Designing a minibinder for putative RNase AF_2433

The target is AF_2433, a putative RNase from Archaeoglobus fulgidus. The site is a mostly helical surface where a tryptophan and several aliphatic side chains lie among charged residues.

The target sequence, which may be one domain of the protein, is: MRRERYLEKIEYIVEALSEIPERVKTPIEVSGVFYNLLTSIESAMDISAMLVKDLGGRVEDDYSNVEMLKELGIIDEELAEGLKKCNGLRNWLVHRYNRVDKELVLSSVEEVKALLLKFIQRVEDVLEKIEP

The starting design, a minibinder of 63 residues, is: GIEELEKEIQRLQFELAFEHGRPEVGKKLMVKAQKFDKIKAGGPTEEQLRELIKELKEMIAAQ

Every structure and every effect on binding described here comes from computational prediction, not from laboratory measurement.

At the start, the binder's first two helices form the interface. Its Q13, A17, L29, M30 and A33 gather around target W92, while its F14 and F18 cover a hydrophobic patch that includes target L89, L104, V105 and V112. Binder E19 forms a salt bridge with target K85, and binder D37 pairs with target R96 and R99. Each trial makes substitutions in the best design so far, called the reference.

Is the R22T, R50K variant predicted to bind more tightly than the starting design? Yes, slightly. In the loop between the first two helices, threonine rests against target Y63 as arginine does, while position 50 in the third helix has no lasting contact with either side chain. These contacts do not explain the gain. Both substitutions enter the reference.

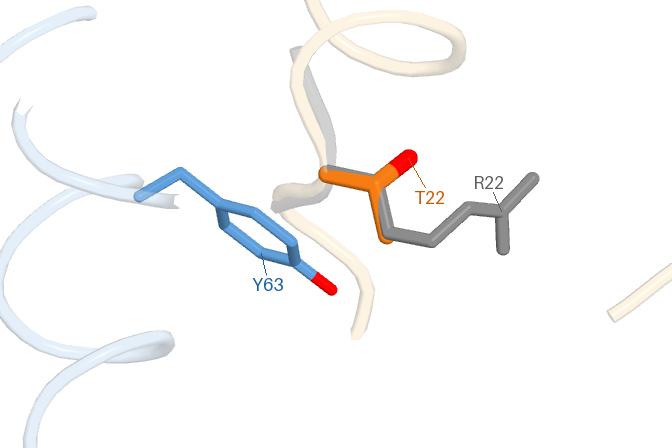
Binder R22T beside target Y63, with the old side chain in gray, the new one in orange and target residues in blue. In every panel, a dashed line is a polar contact in that particular model; the discussion ignores those that don't recur across predictions.

Is the Q13M, E15I, T22R variant worth pursuing? Yes, it is predicted to bind slightly better. Position 13 in the first helix stays against target W92, and nonpolar methionine may suit that ring better than glutamine. Position 15 remains out of steady contact, the restored R22 lies on target Y63, and binder M30 loses its contact with target R96. No substitution can be credited alone, and all three are carried forward.

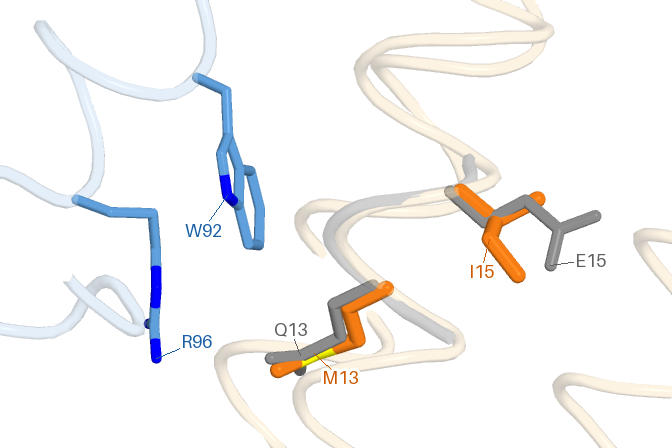
Binder Q13M and E15I, with target W92 and R96.

What is the predicted binding outcome of F14G with R22M? A large reduction, so the reference stays. In the reference, F14 covers target L89, L104 and V105, and R22 meets target Y63. The variant cannot be placed reliably on the target. Glycine removes a hydrophobic ring and tends to loosen helices, a plausible cause, though the loop changes too.

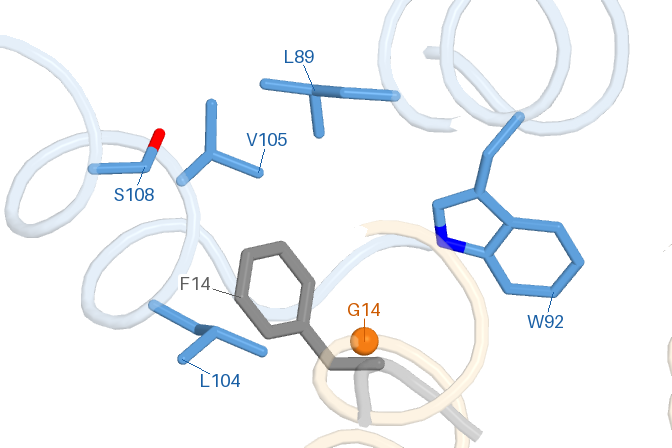
Binder F14G, with target L89, W92, L104, V105 and S108.

If we introduce M13W, P23I and M30G, should we expect the binder to improve? No, expect a steep decline. Binder M13 and M30 normally flank target W92, with M30 also reaching target H95, and P23 opens the second helix against target Y63. No dependable binding arrangement emerges for the variant. Extra bulk at 13, a gap at 30 or an altered helix start could each be responsible, and none is kept.

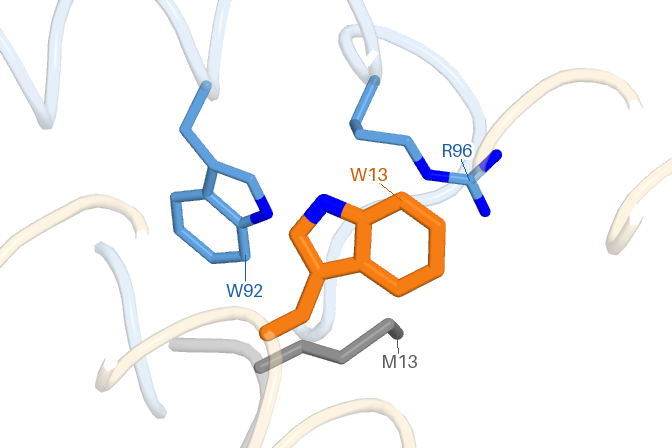
Binder M13W, with target W92 and R96.

In which direction do F14Y, R22V and P23M shift predicted affinity? Sharply downward, and they are dropped. Tyrosine adds a hydroxyl to a ring that sits among the target's aliphatic side chains, where burying it could be costly. The other substitutions replace the binder residues lying against target Y63. The variant's position is too uncertain to tell these effects apart.

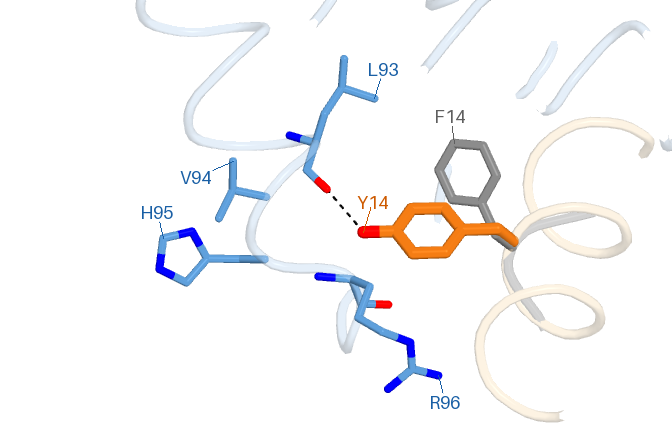
Binder F14Y, with the old binder laid onto the new pose and target L93, V94, H95 and R96 drawn.

Is the M30Q, A33W, F36D variant modelled to bind more tightly than the reference? No, far less tightly. Along the reference's second helix, M30 meets target W92 and H95, A33 meets target W92 and R96, and F36 only grazes that arginine. The variant has no trustworthy placement. Tryptophan may not fit where alanine does, and the two polar replacements may weaken packing. The reference stands.

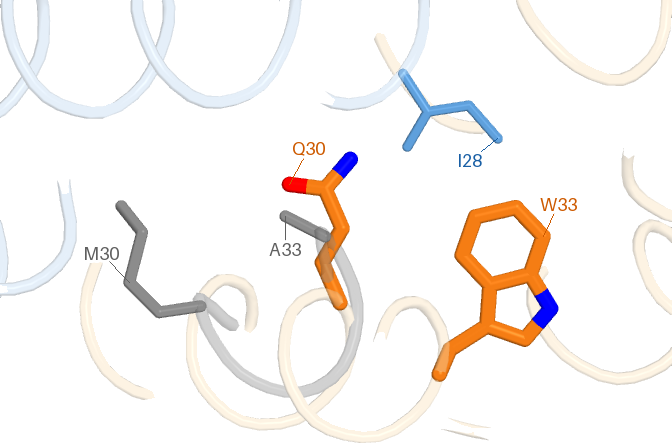
Binder A33W and M30Q, with the old binder laid onto the new pose and target I28 drawn.

Is the F18K, E19Y variant worth pursuing? No, its predicted binding is far worse. Near the end of the first helix, F18 contacts target K85, L89, S108, E111 and V112. Lysine keeps K85 and forms a salt bridge with E111 but gives up the rest, while Y19 touches target K85 without the former charge pairing.

Elsewhere, binder H20 gains target G88 and N91 and binder R22 pairs with target E81, while binder Q10 and P23 lose target D101 and Y63, respectively. The new contacts apparently cannot make up for the lost ones, and neither substitution is kept.

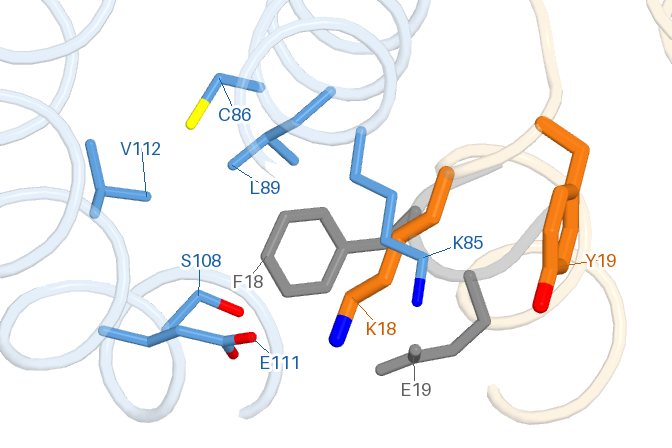
Binder F18K and E19Y, with target K85, C86, L89, S108, E111 and V112.

What is the computed outcome of R11K, R22S and V31K? No meaningful shift, so the reference is retained. Serine at 22 trades packing against target Y63 for a backbone hydrogen bond to it. Position 11 still only brushes target L104, position 31 has no steady partner, and binder Q10 loses target D101. A long side chain at 22 appears dispensable.

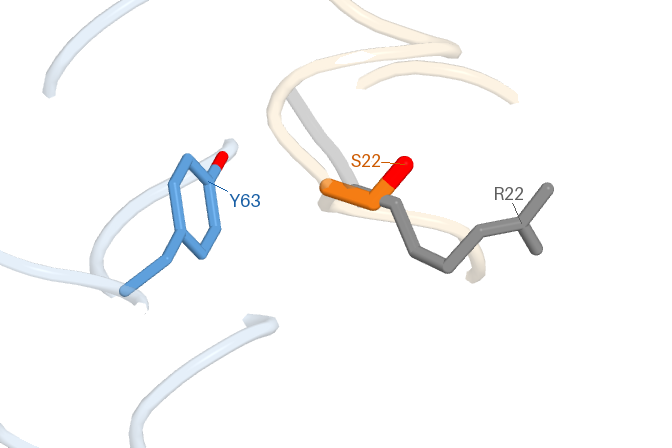
Binder R22S, with target Y63.

If we introduce F14H, E24K and Q34K, should we expect an improvement? No, expect about the same binding. Histidine loses target L89 but stays against L104 and V105, and it hydrogen bonds to the target's L104 backbone and to S108. Those bonds may compensate for a less hydrophobic ring. Positions 24 and 34 in the second helix remain without steady contacts, and binder M30 regains target R96. The substitutions are not carried forward.

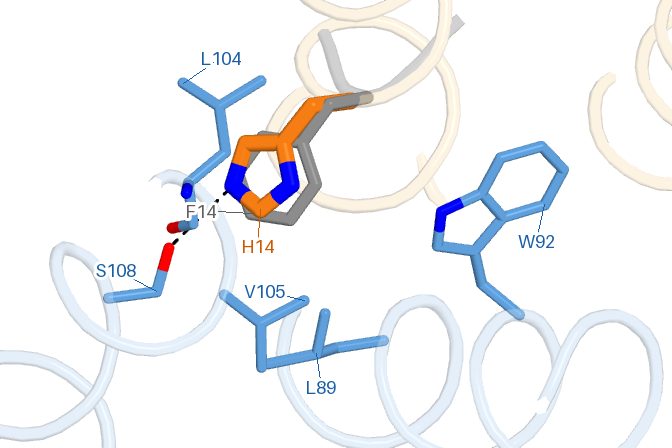
Binder F14H, with target L89, W92, L104, V105 and S108.

Which way do F14M, M30Q and A33W move predicted affinity? Downward, by a large margin, leaving the reference as it is. They alter both the ring on the target's L104 patch and the packing around target W92, and the model gives no reliable complex. M30Q and A33W also appear together in an earlier large loss, which casts suspicion on the pair without isolating either.

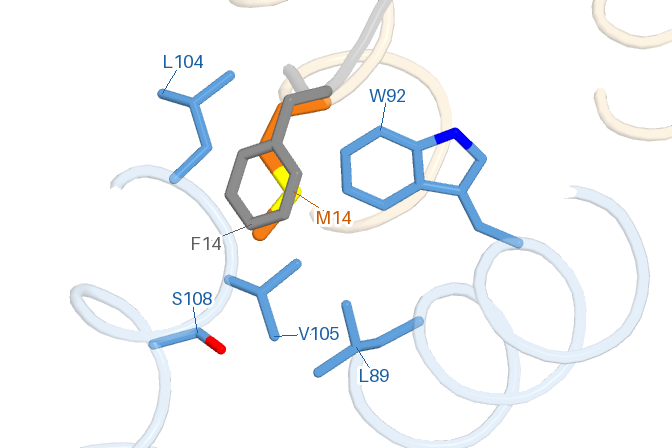
Binder F14M, with target L89, W92, L104, V105 and S108.

Is the H20Y, G26F, K38A variant expected to bind more tightly than the reference? No, much less tightly, and it is set aside. H20 in the loop and G26 and K38 in the second helix have no steady target contacts in the reference, and where the variant sits is uncertain. The contacts therefore leave this loss unexplained.

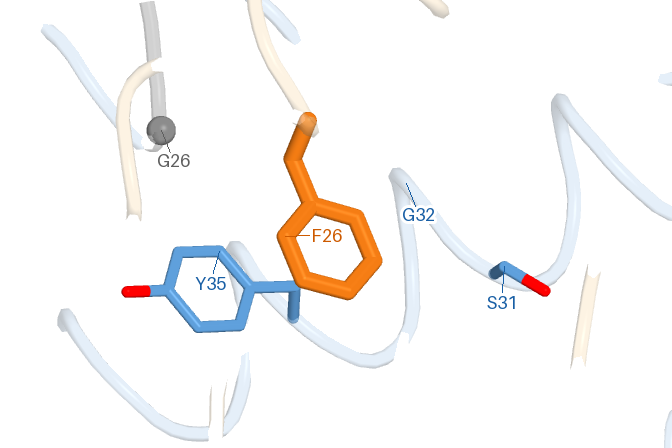
Binder G26F, with the old binder laid onto the new pose and target S31, G32 and Y35 drawn.

Is the R11K, G26F variant worth pursuing? Yes, it is predicted to bind better and becomes the reference. Where glycine makes no steady contact, F26 lies against target N91, W92 and H95. Binder G21 gains a backbone hydrogen bond to target Y63, and binder E19 is no longer close to the like charge of target E111.

K11 only skims target L104, as arginine does, so the ring filling unused space is the likelier cause, though it is not tested alone. The preceding loss may thus stem from H20Y, K38A or their combination with G26F.

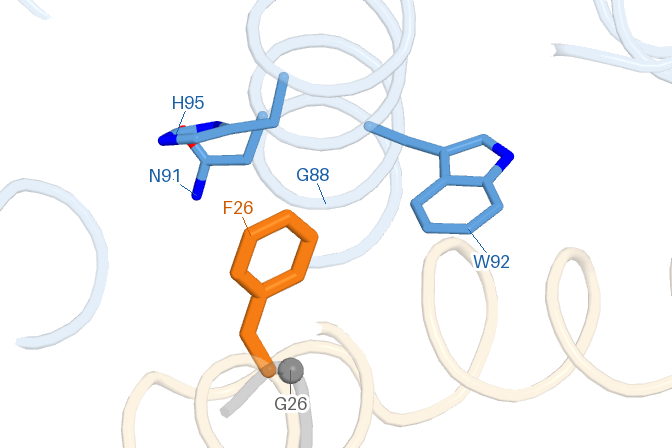
Binder G26F, with target G88, N91, W92 and H95.

What is the predicted outcome of G1N, Q10N and G21P? A slight improvement, and all three join the reference. Proline gives up the hydrogen bond to target Y63, settles against target K84 and K85, and may stiffen the loop. In the first helix, the shorter N10 keeps target D101 but loses a hydrogen bond to the backbone of target R99. Position 1 has no steady contact, and binder E19 again approaches target E111. The proline may outweigh these costs, but its effect is not isolated.

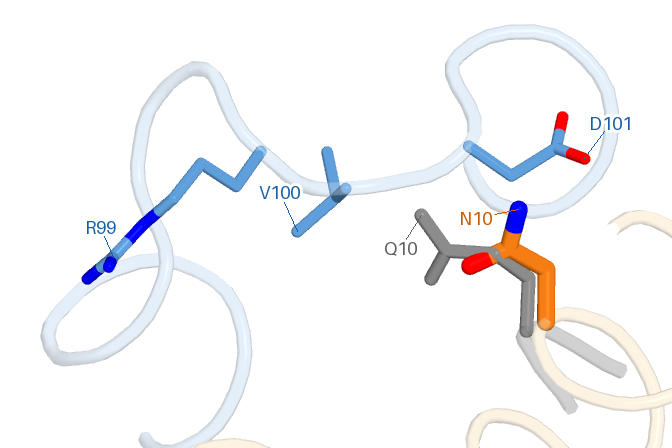
Binder Q10N, with target R99, V100 and D101.

If we introduce R22M and M30V, should we expect tighter binding? No, expect no meaningful change. M22 only grazes target Y63, and V30 keeps target H95 while losing W92 and R96. Binder K40 also comes near the like charge of target R96. Since the thinner packing costs little, the full reach of M30 seems unnecessary, at least with F26 present. The reference is unchanged.

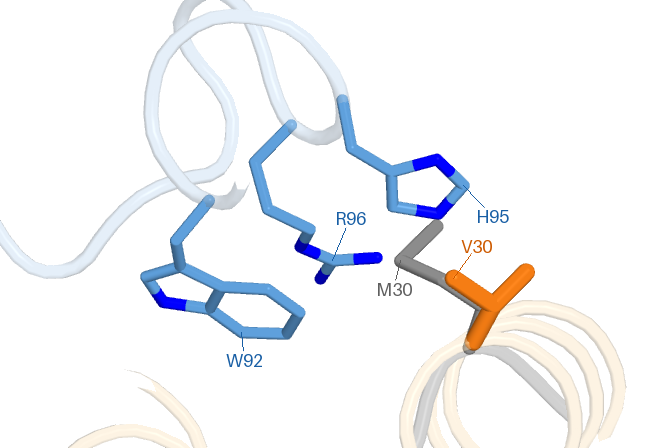
Binder M30V, with target W92, H95 and R96.

In which direction do F14I, F18Y and M30Q shift computed affinity? Far downward, so none is kept. I14 holds target L104 but loses L89 and V105. Y18 retains target K85, L89 and E111, hydrogen bonding to the last, but loses S108 and V112. Q30 is left just brushing target H95.

Binder K11 now rests on target L104, N10 leaves target D101, and a like-charge approach between binder K40 and target R96 replaces that between binder E19 and target E111. Reduced hydrophobic coverage in several places is the probable cause of the decline.

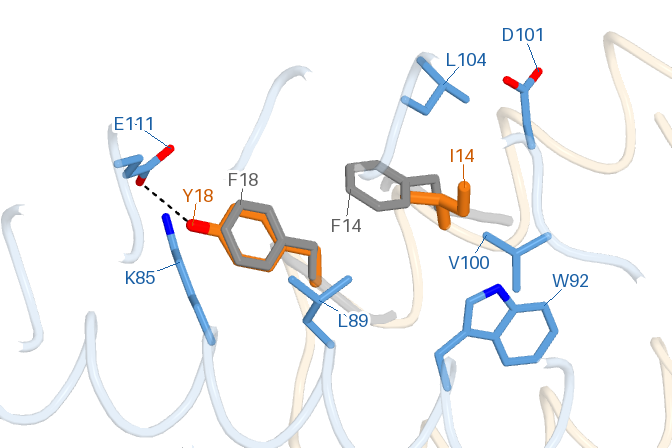
Binder F18Y and F14I, with target K85, L89, W92, V100, D101, L104 and E111.

Is the N10Q, M13Q variant predicted to bind more tightly than the reference? No, about as tightly, so the reference stays. Both substitutions restore starting residues. Q10 keeps target D101 and recovers the hydrogen bond to the backbone of target R99, Q13 lies on target W92 as methionine does, and binder D37 adds packing against target R99. Either both positions are tolerant or small effects cancel.

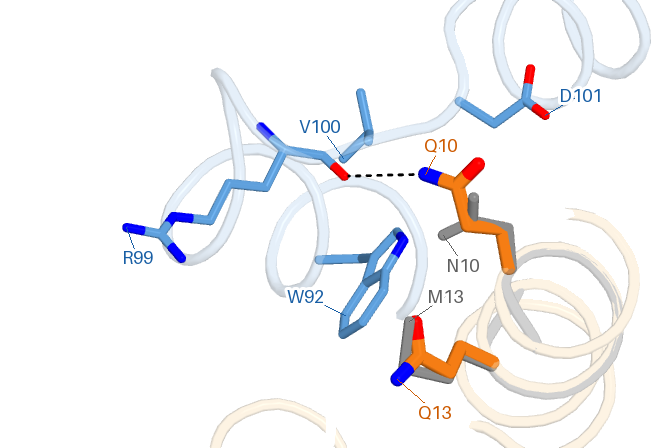
Binder N10Q and M13Q, with target W92, R99, V100 and D101.

Is the F18Q, A33W variant worth pursuing? No, it is predicted to bind far worse, with no convincing placement on the target. Glutamine removes the ring that covers target L89 and V112, and tryptophan may crowd the spot where alanine meets target W92 and R96. Either could account for the loss, and neither is carried forward.

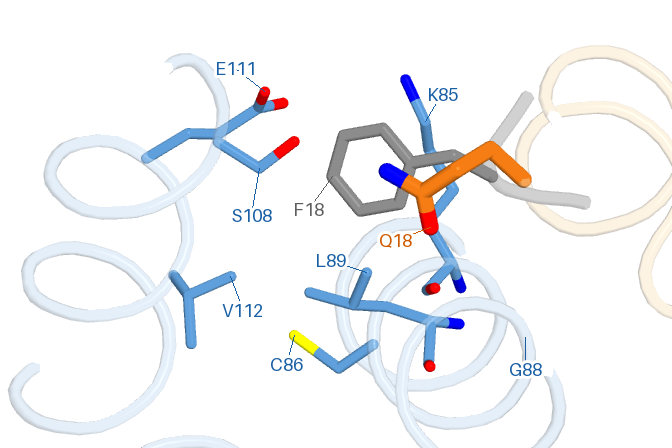
Binder F18Q, with target K85, C86, G88, L89, S108, E111 and V112.

The best design overall is the reference established by the G1N, Q10N, G21P trial, and it is predicted to bind far better than the start, with a confidently modelled interface. It differs from the start by G1N, Q10N, R11K, Q13M, E15I, G21P, G26F and R50K.

Its sequence is: NIEELEKEINKLMFILAFEHPRPEVFKKLMVKAQKFDKIKAGGPTEEQLKELIKELKEMIAAQ

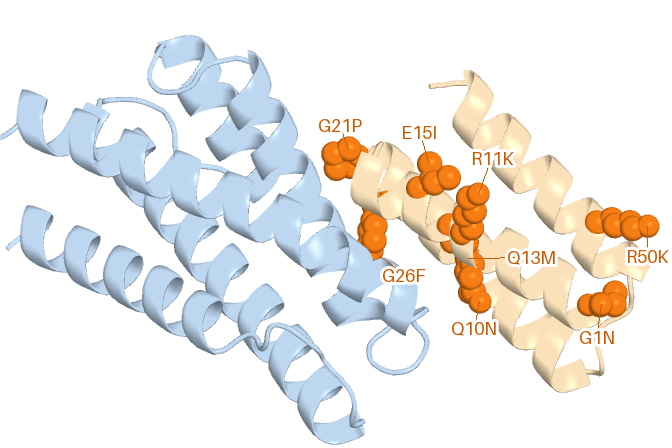
The whole final complex, with the target in pale blue, the binder in pale orange and side chains that differ from the start as orange spheres.

The predictions favor a binder that covers the target's aliphatic patch and surrounds its W92. On the binder, that means phenylalanine at 18 and a ring at 14, either phenylalanine or a hydrogen-bonding histidine. Around the target's tryptophan, the favored design has an aromatic F26, small A17 and A33, and nonpolar L29 and M30, with valine tolerated at 30 and either methionine or glutamine at 13. It also keeps acidic residues at 19 and 37 facing the target's K85, R96 and R99, and prolines at 21 and 23, while position 22 accepts varied side chains.

The predictions disfavor variants that put glycine at 14 or 30, tyrosine or an aliphatic side chain at 14, a more polar residue at 18 or 30, or tryptophan at 33, although each of these is seen only alongside other substitutions. Overall, they favor preserving the hydrophobic packing and extending it into open space beside target W92.